# Fitting a minibinder to a bacterial nucleotidyltransferase

How do you cover a greasy patch of protein without stranding the polar groups around it? This site on a bacterial nucleotidyltransferase mixes leucines, alanines and a phenylalanine with amides and charged side chains, which give up favorable contacts with water when buried.

Target sequence: MNGIELQTDGLKMDKDIRWQQRLENYRNALKQLENAVTLAQEKALSELEKQGLIQAFEFTHELAWNVMKDYAHFQGNALVAGSRDATREAFALNLIADGPGWMEMIKSRNQSSHTYNMEIAEDLVEKIMNRYSGLFKAFETVMIEKRDGHRPELF

Starting minibinder, 87 residues: GKEERRRKRGRYMKRVLRLLKEQVEALSENVERLADVIENGDLGDEDTLFEIFSIIDQIFPSAFAINFALASLVAAVQEEIADIAAE

Folding the sequences together gives this model.
Amino acid sequence: MNGIELQTDGLKMDKDIRWQQRLENYRNALKQLENAVTLAQEKALSELEKQGLIQAFEFTHELAWNVMKDYAHFQGNALVAGSRDATREAFALNLIADGPGWMEMIKSRNQSSHTYNMEIAEDLVEKIMNRYSGLFKAFETVMIEKRDGHRPELF
Amino acid sequence: GKEERRRKRGRYMKRVLRLLKEQVEALSENVERLADVIENGDLGDEDTLFEIFSIIDQIFPSAFAINFALASLVAAVQEEIADIAAE
């Protein structure tokens, strides 16, 4: 879909839309998170494994809300600046259905960065495995549909 | 039994090793791309700078996967050592 050249005008289609470039990086990050989640379902995780899974979650979330921000900017809303703004706009634009779940992820990320606590880490790992990974996947699906349904009007 | 547990652990370690090798290869390829852009690109060009950020964003997932794989191998080796010590 991206990079389709329309014969009628001879112009190259812009293949490097910023939010779409970030989407591909998000997809790679999500794939690695999903691989770790799959391994995590096979056995109890060590503390090092839990920390690694949490780091992967934090980076995947960082890319997700930057995709939301870049999409909002592309749609004309340049006022989106941070993760809460991006999440609210993504909900308003129907990029995500579970606004409360995405806001909970922001809280979880803040808690993980401020607290060394085995109970908080265990709770976050459980949420990543059983809820947040699914929210990331749903967002990926929506954004792939937005990317693939785009056909530039050249005239 | 213990022998079946050791066989299962061995298969797990081999699968984790395979994933580790894949991500090391991906990391190496992206570091070479990053080196090419930094060394040969126009660092005064905004598009070049965004490409550098994008390549770095492709590197981070590999770094996290490698770290997780190493932690998993440490845990598996520690379990094997414990089983040997119990013999």

All structures here are computed, so every effect on binding is a prediction rather than a measurement. Each candidate is made from, and compared with, the best design so far, called the template. Mutations are always in the binder.

## Contacts along both helices

Problem: Does alanine 71 to tyrosine make a weaker or stronger partner for the target?

Solution: Weaker, the prediction suggests. Ala71, on the binder's second helix, rests against the target's Leu48 and Glu49. The tyrosine variant has no reliable modeled pose, so we can only infer that the ring is too bulky.

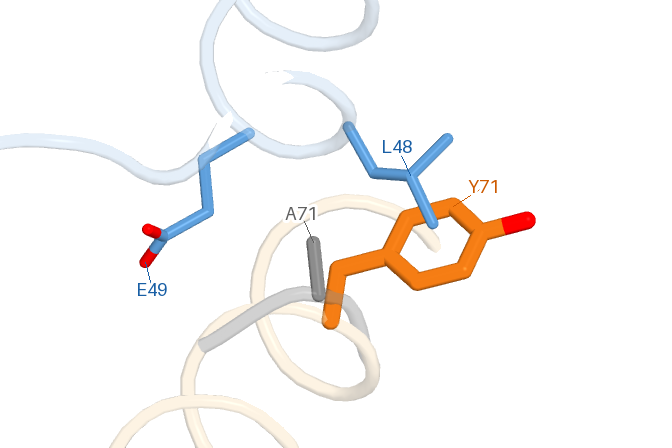
Alanine 71 to tyrosine, with the old side chain in gray, the new one in orange, and target residues Leu48 and Glu49 in blue. The close-ups each come from a single predicted structure, whose polar contacts are dashed; the text follows the consensus of the predictions, so the two can differ.

Problem: Does aspartate 57 to tyrosine raise predicted binding?

Solution: It doesn't; it lowers it. Asp57, on the second helix, lies against the target's Asn25, Phe59 and Leu63. Tyrosine keeps the hydrophobic partners but loses Asn25, and the binder's Ser54 loses its hydrogen bonds to that residue too. New packing between binder Gln23 and target Gln32 apparently cannot compensate.

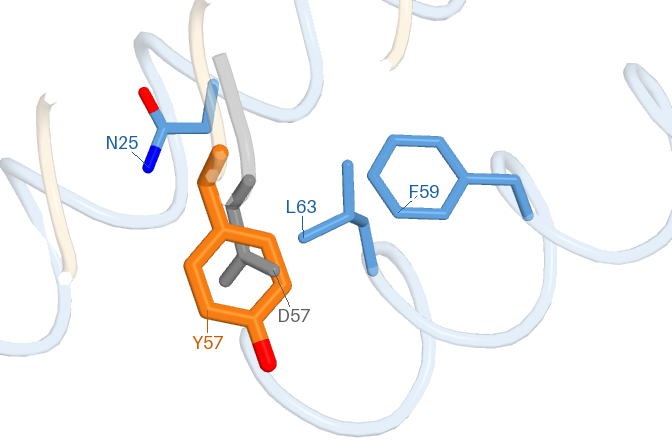
Aspartate 57 to tyrosine, with target residues Asn25, Phe59 and Leu63.

Problem: A quick check on arginine 15 to isoleucine: gain, loss, or wash?

Solution: A predicted wash. Arg15, on the first helix, forms a salt bridge with target Glu42, whereas isoleucine only grazes target Leu39. The bridge may be worth little because water competes for both charges. The template keeps arginine.

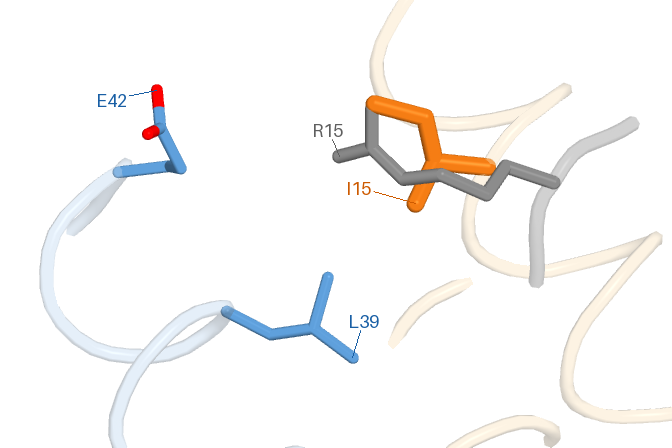
Arginine 15 to isoleucine, with target residues Leu39 and Glu42.

## Along the second helix

Problem: Is aspartate 57 to alanine plus phenylalanine 68 to arginine positive, negative, or null for affinity?

Solution: Strongly negative, by prediction. In the template, Phe68 nestles among the target's Ala36, Leu39, Leu45 and Glu49. Putting a charge in that largely nonpolar spot is plausibly costly, but no dependable pose emerges, and the trimmed Asp57 may share the blame.

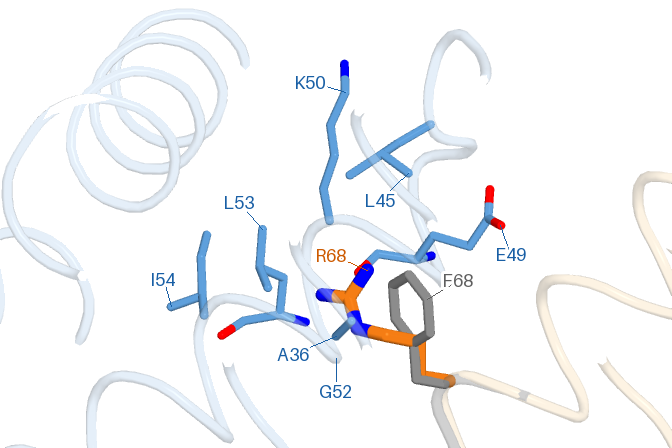
Phenylalanine 68 to arginine, overlaid on the template's pose, with target residues including Ala36, Leu45, Glu49 and Leu53.

Problem: Can the alanine 71 to tryptophan variant out-bind the template?

Solution: No, it is predicted to fall short. Like tyrosine, tryptophan leaves the binder's placement uncertain. Both results suggest little room beside the target's Leu48 and Glu49.

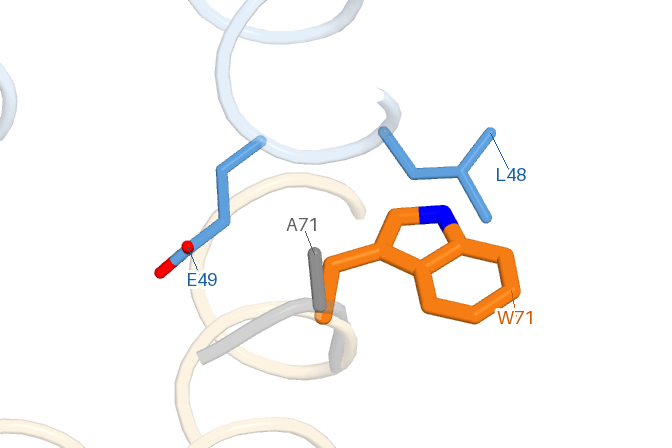
Alanine 71 to tryptophan, with target residues Leu48 and Glu49.

Problem: Is the aspartate 57 to histidine variant a weaker or stronger partner?

Solution: Weaker, as modeled, with no trustworthy pose to explain why. Histidine and tyrosine both replace a compact acid with a ring, so size or charge could matter beside the target's Asn25, Phe59 and Leu63.

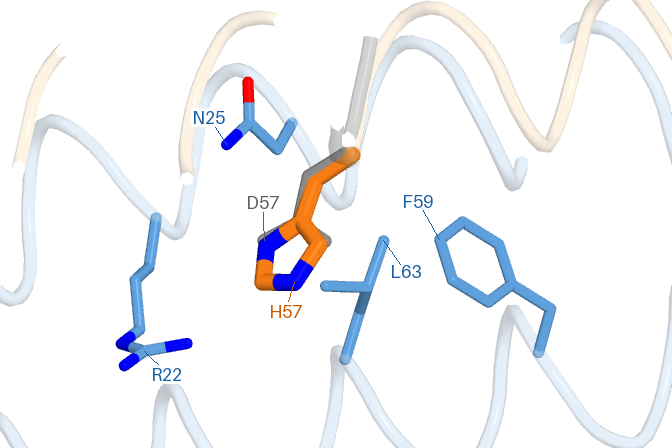
Aspartate 57 to histidine, with target residues Arg22, Asn25, Phe59 and Leu63.

Problem: Does phenylalanine 53 to glutamate raise predicted binding?

Solution: It does. Phe53 has no lasting contact with the target, while glutamate just reaches the target's Arg22. The contact is slight, but opposite charges attract at a distance, which may explain the gain. Glu53 joins the template.

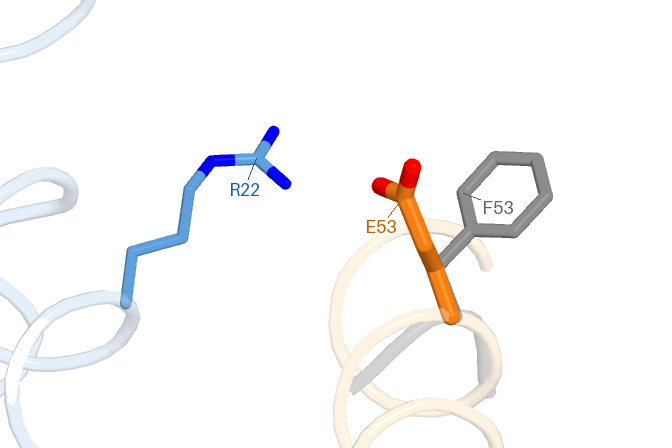
Phenylalanine 53 to glutamate, with target residue Arg22.

Problem: Phenylalanine 60 to valine with proline 61 to tryptophan: gain, loss, or wash?

Solution: A large predicted loss. Both original residues lean on the target's Phe59, and Pro61 also meets its Ala29 and Gln32. The variant cannot be placed with confidence. Valine may remove useful packing and tryptophan may crowd the target, but their effects cannot be separated.

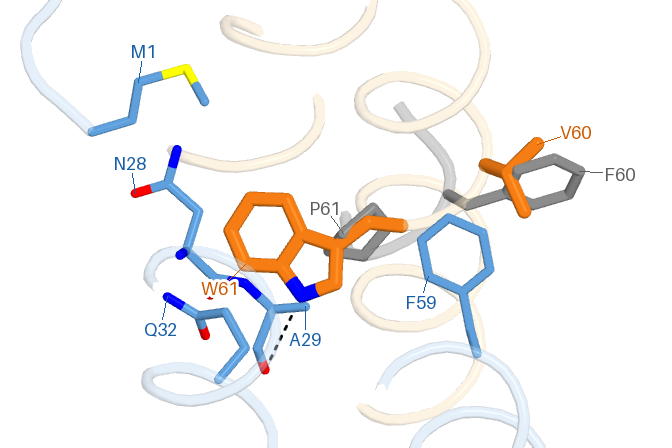
Phenylalanine 60 to valine and proline 61 to tryptophan, with target residues including Asn28, Ala29, Gln32 and Phe59.

## The turn and the middle of the interface

Problem: How does valine 37 to phenylalanine rate for affinity: positive, negative, or null?

Solution: Null, most likely, going by the prediction. Neither side chain makes steady contact with the target from this spot late in the first helix, so the ring has little to offer. Valine stays.

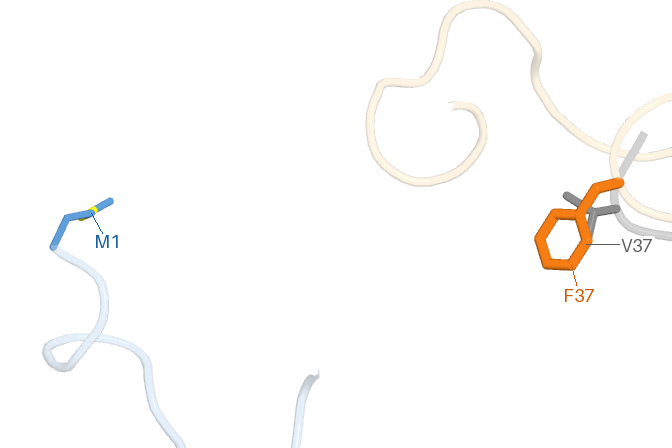
Valine 37 to phenylalanine, with target residue Met1.

Problem: Can a candidate with glycine 41 to leucine and phenylalanine 64 to tyrosine out-bind the template?

Solution: No, the prediction is a tie. Position 41, in the binder's loop, holds no contact either way. On the second helix, Tyr64 meets the target's Gln55, Ala56 and Phe59 just as phenylalanine does, and its hydroxyl finds no evident partner. Neither mutation is kept.

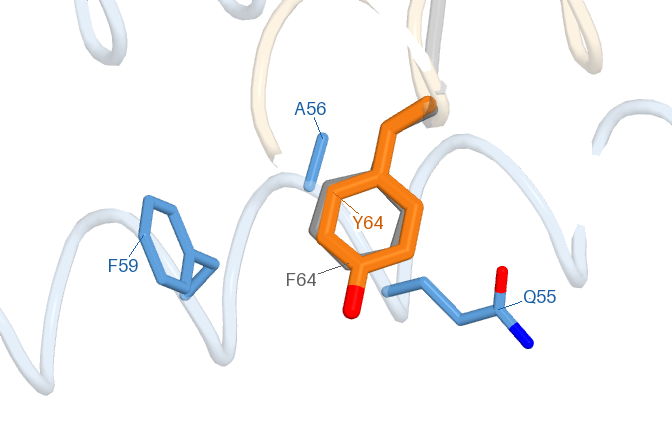
Phenylalanine 64 to tyrosine, with target residues Gln55, Ala56 and Phe59.

Problem: Do phenylalanine 64 to leucine and alanine 69 to tyrosine make a weaker or stronger partner?

Solution: Much stronger, it appears from the model. Leu64 keeps the target's Gln55 and Phe59 but gives up Ala56. Tyr69 reaches target Leu39, where alanine has no stable contact, and binder Phe68 now also meets target Leu53.

A smaller residue at 64 may let the helix settle while tyrosine covers more hydrophobic surface. Neither mutation is tested alone, so the credit goes to the pair, and both enter the template.

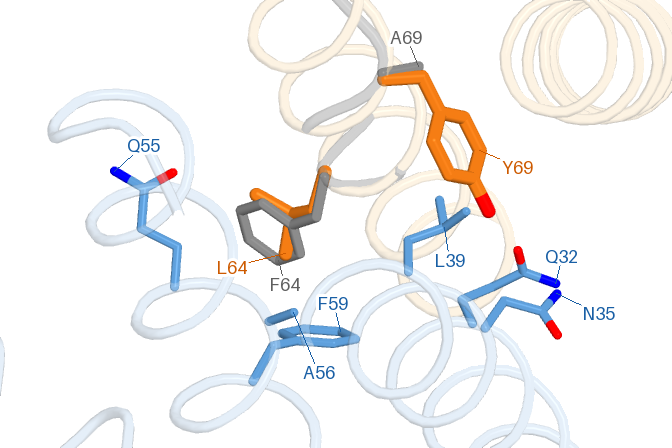
Phenylalanine 64 to leucine and alanine 69 to tyrosine, with target residues Gln32, Asn35, Leu39, Gln55, Ala56 and Phe59.

Problem: Does proline 61 to isoleucine raise computed binding?

Solution: It does. Isoleucine keeps the target's Ala29 and Phe59, leaves Gln32, and adds Asn25, Asn28 and Leu63. Elsewhere, the binder's Phe50, Ala65 and Phe68 pick up target Arg22, Gln32 and Gly52, respectively, while its Asp57 lets go of Asn25.

The branched side chain seems to fill this space better, and it restores the backbone hydrogen bond donor that proline lacks, which may steady the helix. Ile61 is carried forward.

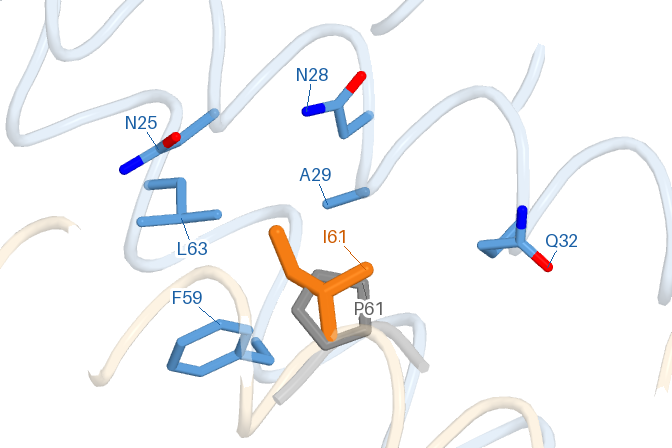
Proline 61 to isoleucine, with target residues Asn25, Asn28, Ala29, Gln32, Phe59 and Leu63.

Problem: A quick check on leucine 64 to histidine with alanine 65 to asparagine: gain, loss, or wash?

Solution: A large loss, as computed. His64 retains leucine's partners and adds target Ala56, while Asn65, like alanine, sits against target Gln32. The binder's Gln23 and Ile61 gain interactions with Gln32, but Ile61 loses target Asn25, and binder Tyr69 loses the hydrogen bonds it makes in the template to target Gln32 and Asn35. Those losses, along with the cost of burying polar groups, probably outweigh the additions.

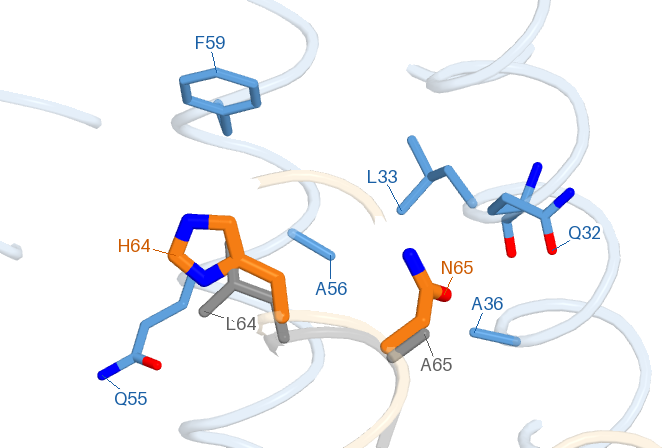
Leucine 64 to histidine and alanine 65 to asparagine, with target residues Gln32, Leu33, Ala36, Gln55, Ala56 and Phe59.

## The flanks of the interface

Problem: Is glutamine 23 to histidine plus asparagine 67 to histidine positive, negative, or null for affinity?

Solution: Most likely negative, according to the model. On the first helix, His23 keeps glutamine's packing against target Gln32 and adds a hydrogen bond. On the second, His67 hydrogen-bonds to target Gln55, which asparagine only brushes. However, the binder's Val16, Ile61 and Phe68 lose the target's Leu39, Leu63 and Leu53, respectively. Trading hydrophobic packing for these bonds looks like a poor bargain.

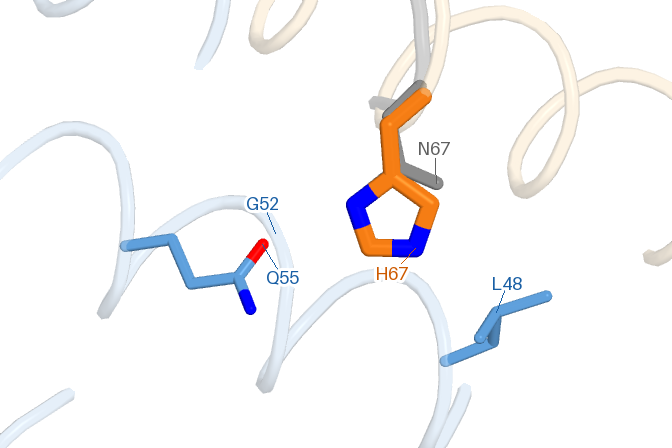
Asparagine 67 to histidine, with target residues Leu48, Gly52 and Gln55.

Problem: Can a candidate with leucine 19 to methionine and alanine 71 to methionine out-bind the template?

Solution: No, it is expected to fall short. Met19, on the first helix, keeps target Asn35 and adds Leu39, while Met71 keeps target Leu48 and Glu49. Binder Gln58 also gains contacts with target Asn25 and Asn28. These contacts don't explain the decline, although it fits the other results for large residues at 71.

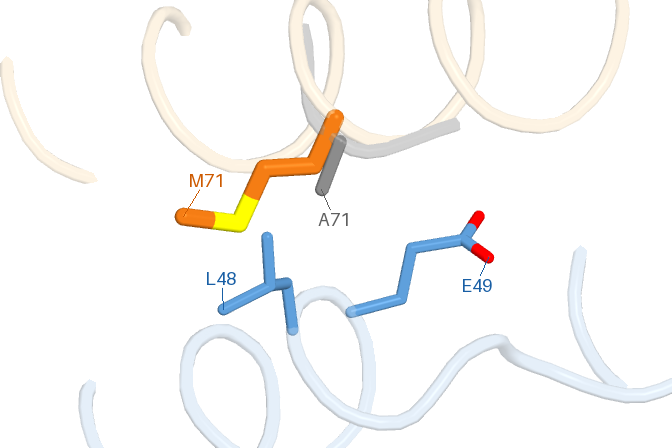
Alanine 71 to methionine, with target residues Leu48 and Glu49.

## The whole interface

The best design carries phenylalanine 53 to glutamate, proline 61 to isoleucine, phenylalanine 64 to leucine and alanine 69 to tyrosine. It has a confidently modeled interface and is predicted to bind far better than the starting design.

Its sequence: GKEERRRKRGRYMKRVLRLLKEQVEALSENVERLADVIENGDLGDEDTLFEIESIIDQIFISALAINFYLASLVAAVQEEIADIAAE

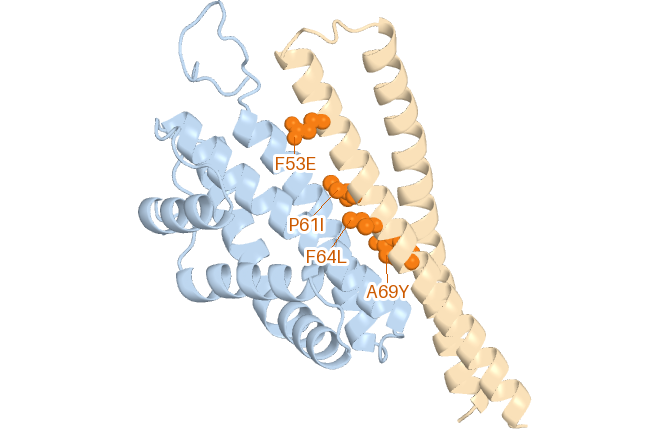
The final complex, with the target in pale blue, the binder in pale orange, and side chains that differ from the start as orange spheres.

The predictions favor a hydrophobic stripe along the binder's second helix. Phe60 and the aliphatic Ile61 and Leu64 gather around the target's Phe59, while the rings of Phe68 and Tyr69 cover its Leu39, helped by Tyr12 and Val16 from the first helix. Tyrosine seems well suited to 69 because it also hydrogen-bonds to the target's Gln32 and Asn35.

Around that stripe, the favored design matches polar groups. It keeps Asp57, and its Ser54 and Ser72 hydrogen-bond to target Asn25 and Glu49. Glu53 now forms a salt bridge with target Arg22, as binder Asp47 and Glu79 do with target Arg18 and Lys43. The bridge from Arg15 appears dispensable.

The predictions argue against bulk at 71 and rings at 57. With less certainty, since these mutations come in pairs, they also disfavor a charge at 68, a smaller residue at 60 beside a very large one at 61, and polar residues together at 64 and 65. Above all, they favor keeping the hydrophobic stripe closely packed, even when giving some of it up would buy new hydrogen bonds.